Interviewer: A phenylalanine sits in the middle of this site, between a hydrophobic patch and a row of charged side chains. It belongs to our target, a ubiquinol-cytochrome c chaperone domain-containing protein.

The target sequence is MILSLFRKNTATEPVYAVYSAIVAQSRQPRFYAEWQVPDTVTGRFDMISLHMALLFRRLRAEAGEQKDFSQAVFDLFFKDMDRSLREMGVGDLGVPKRIQKMGNIFFGLLAAMNEAMDRADAEALQAVLSRNIFDGASGPHVSALADYLLAEDKALGAQTAETITRGSLSFEAAA

The starting minibinder, 67 residues long, is MTVEEMFLRAFLKHQPKYTDEELREGIEAVMEAFGSPLRLTDEEIARIRSLSVDEAVAYIRRLKEER

Backbone model:
Amino acid sequence: MILSLFRKNTATEPVYAVYSAIVAQSRQPRFYAEWQVPDTVTGRFDMISLHMALLFRRLRAEAGEQKDFSQAVFDLFFKDMDRSLREMGVGDLGVPKRIQKMGNIFFGLLAAMNEAMDRADAEALQAVLSRNIFDGASGPHVSALADYLLAEDKALGAQTAETITRGSLSFEAAA
Amino acid sequence: MTVEEMFLRAFLKHQPKYTDEELREGIEAVMEAFGSPLRLTDEEIARIRSLSVDEAVAYIRRLKEER
Repeated sequence: MILSLFRKNTATEPVYAVYSAIVAQSRQPRFYAEWQVPDTVTGRFDMISLHMALLFRRLRAEAGEQKDFSQAVFDLFFKDMDRSLREMGVGDLGVPKRIQKMGNIFFGLLAAMNEAMDRADAEALQAVLSRNIFDGASGPHVSALADYLLAEDKALGAQTAETITRGSLSFEAAA
Repeated sequence: MTVEEMFLRAFLKHQPKYTDEELREGIEAVMEAFGSPLRLTDEEIARIRSLSVDEAVAYIRRLKEER
């Protein structure tokens, strides 16, 4: 019942499908068990943020429909992050503190990540990840995550924006 | 669309849940986080509540540019 009765500027089902694919990809045990991303709420949102950034990189040069799509996916992430922070007791903080926490999770690495990835600069990307995810630690696990992100950035570049906005997003290392 | 605008749009879509003080503090926190601190008056908050999300983002951008 349902769908013809509601006006939607973006088809809701494709937005959920893409967000769900990002969340599912971000939950792979290898990020935590092999590559040492902290298996905490913050670390899990860091992984979602990294994959969201790949999506936004793929859609960044596109027209308004694809900007609306990116916004709709971000809205789902924003809502999930806010809800989780409230459930952990961070909701006892006022709105400014929750906004600051969300900003630290999502925006602390986005600009520097984009700059490193635009140059395919694995060392710069490793430094971004070390600082923002690994508390300054370095090592083969940081290099592995950086190489993964560069490879998936390239793989997303091969998928059309139309395929993605219809709800089909795939990752090379999803296997 | 900038990441600042994406965050601002996401926050503003939830404004019916917020008191006027929470709305002001949230917008000001977004703007400060992106290096564009902005202080809003009660009249400006009332204006923001009367606008669509797109109009509110444009209004806030104009306030930022004027200051």

How do they meet?

Designer: Every structure and binding verdict here comes from computation, not experiment. That phenylalanine is target F78, and binder helix 1 lays F7, A10 and F11 against it. The same helix covers target Q71, F74 and D75, while binder helix 2 crosses target V95, P96, I99 and F107.

Interviewer: The first step makes four binder mutations: E5L, K13P, E22F and F34Y. What happens?

Designer: Predicted affinity falls sharply, and the starting sequence remains the working design. Originally, K13 forms a salt bridge with target D75, E22 rests on target V95 and F34 meets target F107. The variant cannot be placed reliably. Proline probably disturbs helix 1 as well as removing the charge, but its share of the damage is unknown.

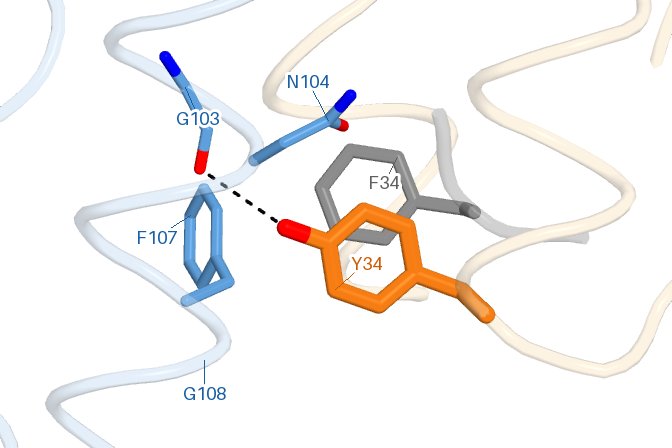
Binder F34Y near target G103, N104, F107 and G108, with the old side chain gray, the new one orange and target residues blue. In every panel, a dashed line is a polar contact in that particular model; the text follows the consensus of the predictions, so the two can differ.

Interviewer: What about R9K alone?

Designer: It is predicted to be tolerated, with no real change, and is not kept. Both side chains lie against target Q71 from helix 1, so one long, positive residue seems to serve as well as the other.

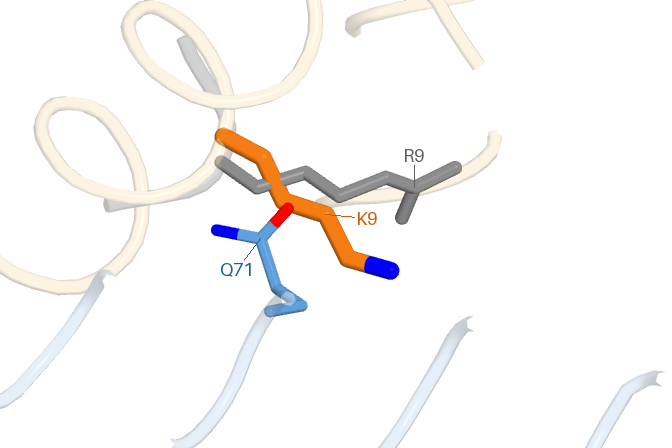
Binder R9K beside target Q71.

Interviewer: And M1I, E25R, V30R and F34V together?

Designer: Predicted binding is much weaker, so they are dropped. No dependable complex emerges. Beforehand, M1 touches target K67 and Q71, while E25, V30 and F34 cover target P96, I99 and F107, respectively. Putting a charge against isoleucine or shrinking the aromatic side chain could each undermine helix 2's packing.

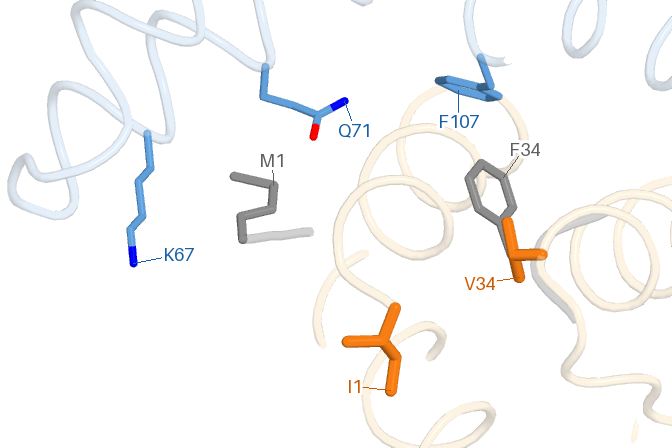
Binder M1I and F34V overlaid on the earlier pose, with target K67, Q71 and F107.

Interviewer: How does A33L fare?

Designer: Predicted affinity rises, and A33L enters the working design. Alanine at this helix 2 position makes no consistent contact, whereas leucine reaches target G103. Glycine has no side chain, so it plausibly leaves a hollow on the target helix that leucine can fill.

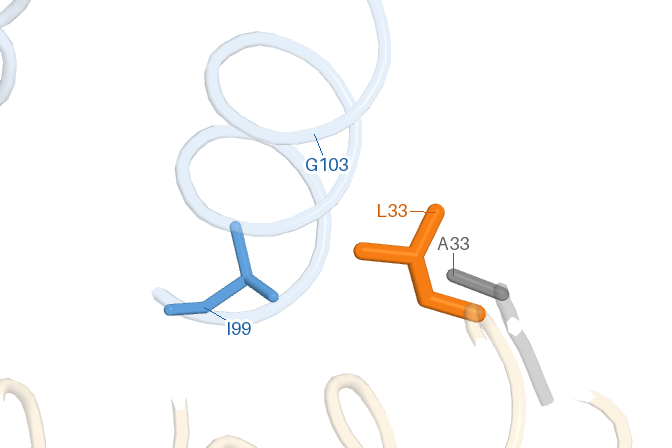
Binder A33L with target I99 and G103.

Interviewer: The next step pairs T2D with H14L. What comes of it?

Designer: The pair is favored by the calculation, and both are carried forward. In helix 1, H14 touches only target K79, while L14 also meets F78 and D82, apparently extending the hydrophobic cover over the central ring. Binder Y18 gains a hydrogen bond to target D82, and binder M1 trades target K67 for F56 and L110. Loop position 2 stays off the target, making leucine the likelier contributor, though neither mutation is tested alone.

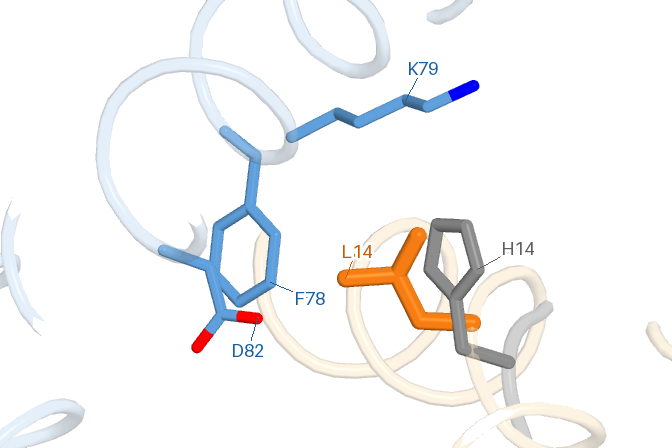
Binder H14L with target F78, K79 and D82.

Interviewer: What do R9K, K13R, K17E and V30I do?

Designer: Predicted binding is stronger, and all four join the working design. In helix 1, K17 sits near the similarly positive target R86, and E17 turns that encounter into a salt bridge, although it lies near the negative D82. Binder E5 also gains a salt bridge to target K67. Positions 9, 13 and 30 keep their target partners, Q71, D75 and I99. The charge reversal is an appealing explanation, but this step does not isolate it.

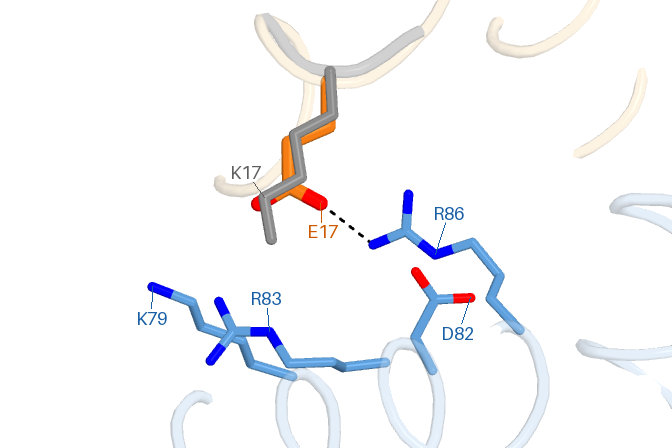
Binder K17E among target K79, D82, R83 and R86.

Interviewer: Suppose the mutations are V3W, M6H, F7L and E25L?

Designer: Predicted affinity is lower, so none stays. In helix 1, W3 adds target F56, F74 and L110 to valine's F106 and F107. However, H6 gives up methionine's packing against target F56 and F74 while adding a hydrogen bond to Q71, and L7 loses target M102 and G103 while picking up F107. Position 25 still touches target P96, and binder Y18 loses its hydrogen bond. The losses may outweigh whatever tryptophan adds.

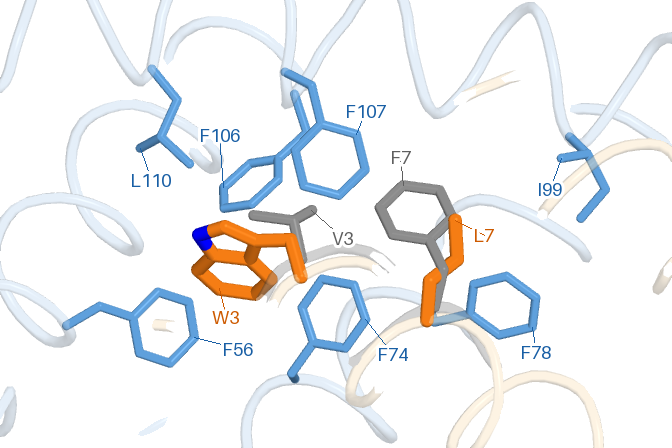
Binder F7L and V3W with target F56, F74, F78, I99, F106, F107 and L110.

Interviewer: What does E25S do by itself?

Designer: Predicted affinity is essentially unchanged, and E25 stays. Serine rests against target P96 as glutamate does, suggesting that this helix 2 contact needs neither length nor charge.

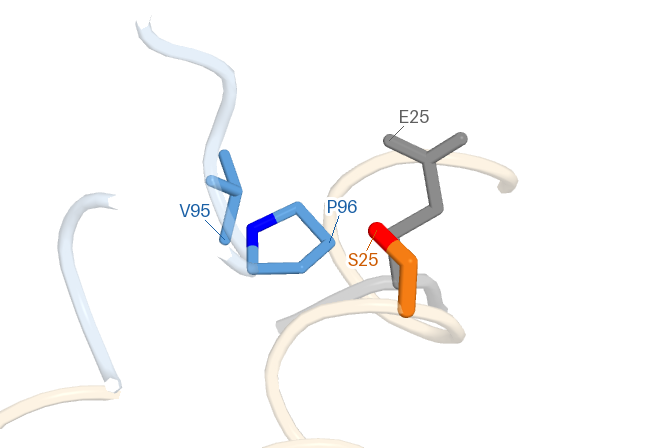
Binder E25S near target V95 and P96.

Interviewer: How about E5H with Y18H?

Designer: That pair is disfavored by the calculation and set aside. H5 loses the salt bridge to target K67 and only grazes Q71. In the binder's loop, Y18 hydrogen-bonds to target D82 and leans on V95, whereas H18 merely brushes R86 and V95. Histidine may be too short to do both of tyrosine's jobs, though either mutation could account for the decline.

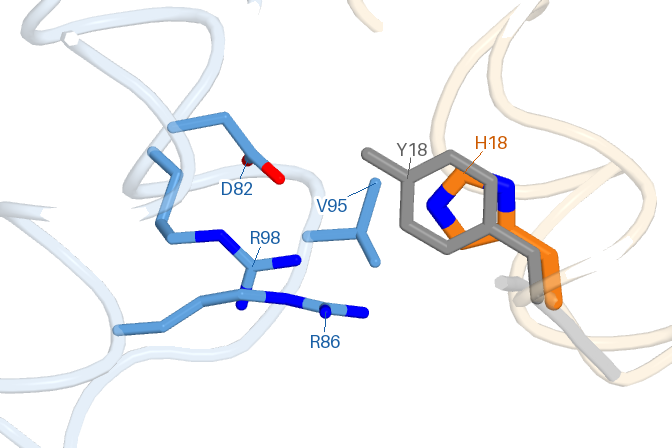
Binder Y18H with target D82, R86, V95 and R98.

Interviewer: Where do L14Y and G26N lead?

Designer: Predicted affinity falls a long way, and the working design stands. Y14 keeps target K79 but loses leucine's contacts with F78 and D82. In helix 2, G26 skims target V95 and I99, while N26 presses on V95. Binder F11 loses that same valine, and binder E17 loses its salt bridge. Extra bulk at either position may push the surfaces apart.

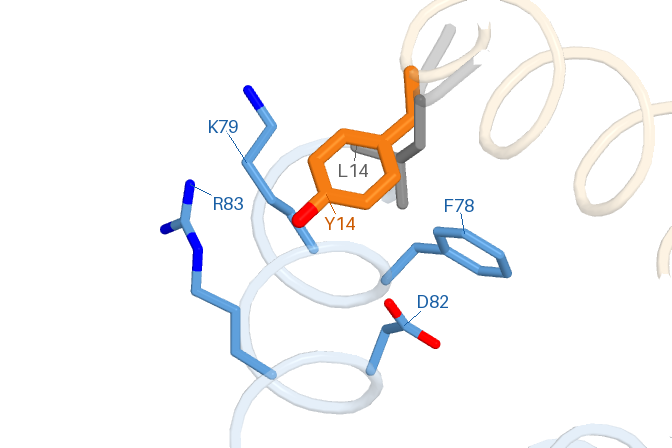
Binder L14Y with target F78, K79, D82 and R83.

Interviewer: And a step with only E25D?

Designer: Predicted binding is about the same, so it is not adopted. The shorter acid still touches target P96, which, like the serine result, points to an undemanding position.

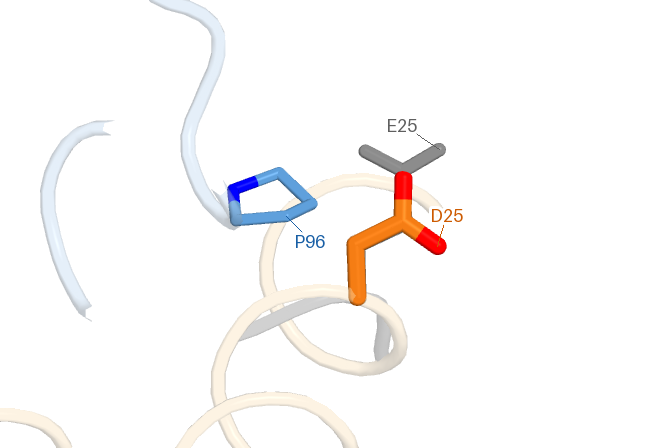
Binder E25D beside target P96.

Interviewer: What follows from M6S, E17Q, E25R and I30P?

Designer: The set is predicted to be severely damaging and is discarded. S6 adds a hydrogen bond to target Q71 and retains F74, but no longer reaches F56. Neutral Q17 loses target R86, R25 stays on target P96, and P30 scarcely reaches target I99, which isoleucine covers. Proline may also distort helix 2, so there are several plausible causes.

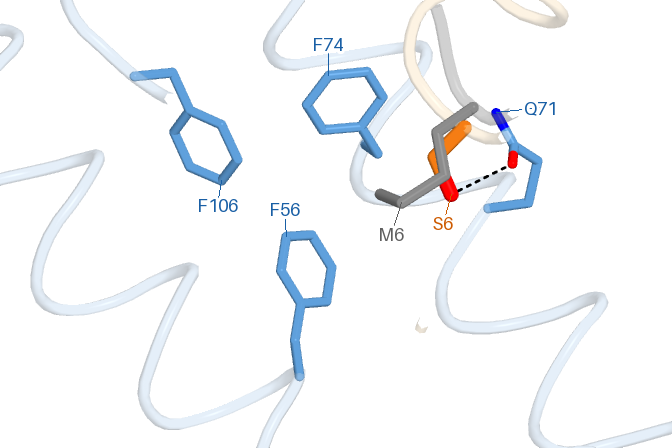
Binder M6S with target F56, Q71, F74 and F106.

Interviewer: Take A10R, E17K, E25R and A29E. What is the result?

Designer: Predicted affinity is far lower, and nothing is retained. The variant has no trustworthy placement, so only the old contacts offer clues. A10 nestles against target F74, D75 and F78, where arginine probably lacks room. E17K puts a positive charge back near target R86, and A29E brings an acid to the nonpolar target P96 and I99.

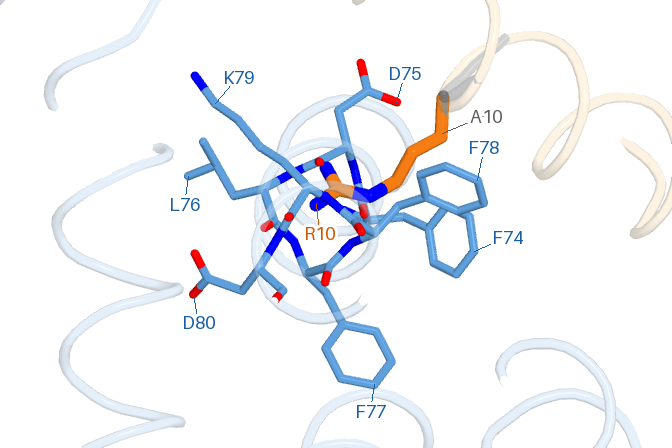
Binder A10R overlaid on the earlier pose, with target residues F74 through D80.

Interviewer: What about M1I, K9L, A10I and F11Y?

Designer: They are strongly disfavored by the calculation, leaving the working design intact. How this variant would sit is uncertain. Before mutation, M1 touches target F56, K9 touches target Q71, and F11 lies among target F78, V95 and I99. Branched isoleucine could crowd A10's snug space, and tyrosine could bury a hydroxyl without a partner, but neither idea is tested separately.

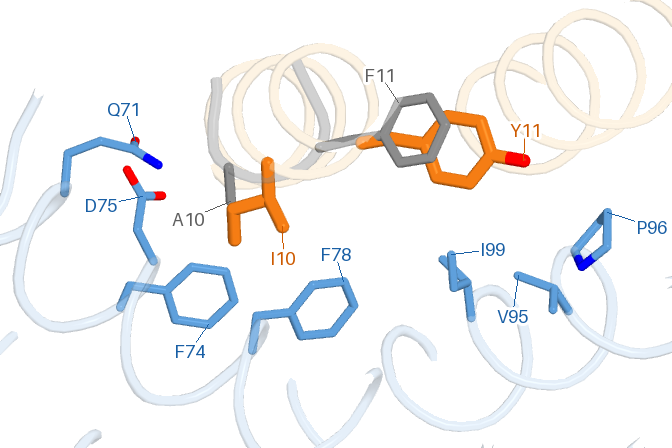
Binder A10I and F11Y with target Q71, F74, D75, F78, V95, P96 and I99.

Interviewer: And E5M, A10S, E17D and I30F?

Designer: Predicted binding is far weaker, so these are left out. S10 keeps alanine's packing and adds hydrogen bonds to target Q71 and D75. Yet M5 and D17 lose the salt bridges to target K67 and R86, and F30 makes only glancing contact with target I99. Aspartate keeps glutamate's charge but seems to lack its reach, and the new hydrogen bonds do not rescue the combination.

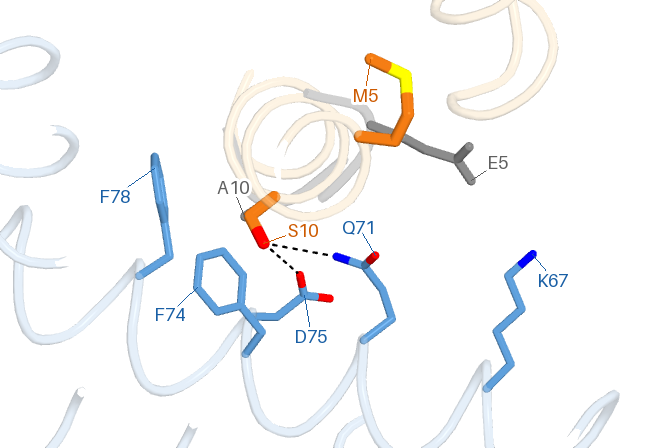
Binder A10S and E5M with target K67, Q71, F74, D75 and F78.

Interviewer: Which design comes out best overall?

Designer: The one carrying T2D, R9K, K13R, H14L, K17E, V30I and A33L. Its predicted affinity is far higher than the starting design's, and its interface is modelled with confidence.

Its sequence is MDVEEMFLKAFLRLQPEYTDEELREGIEAIMELFGSPLRLTDEEIARIRSLSVDEAVAYIRRLKEER

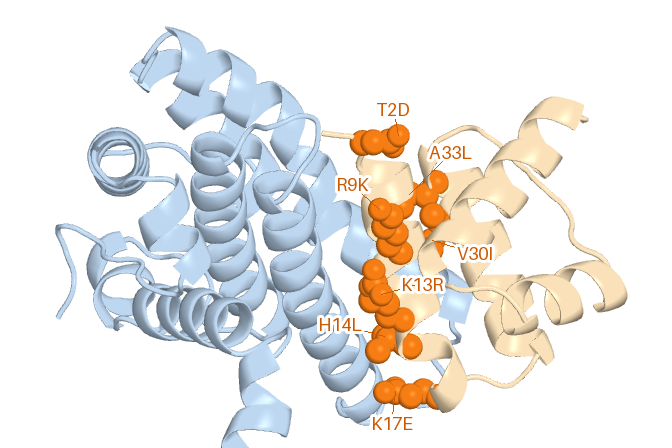
The whole final complex, with the target pale blue, the binder pale orange and side chains that differ from the start as orange spheres.

Interviewer: So what does this target want from a binder?

Designer: The predictions favor a closely fitted hydrophobic face. On binder helix 1, M6, F7, F11 and L14 surround a small A10 and cover the patch around target F74 and F78. On helix 2, A29 and I30 meet target I99, and F34 meets target F107. Leucine at 33, which reaches target G103 when introduced, is the only gain traced to a single mutation.

Around that face, they favor polar partners with enough reach: binder E5 for target K67, R13 for target D75, E17 for target R86 and Y18 for target D82. Binder position 25 accepts glutamate, aspartate or serine.

The warnings are less certain because they come from combined mutations. The predictions lean against proline within the binder helices, bulk at 10 or 26, charges facing target I99, and trading hydrophobic packing at 6 for a hydrogen bond.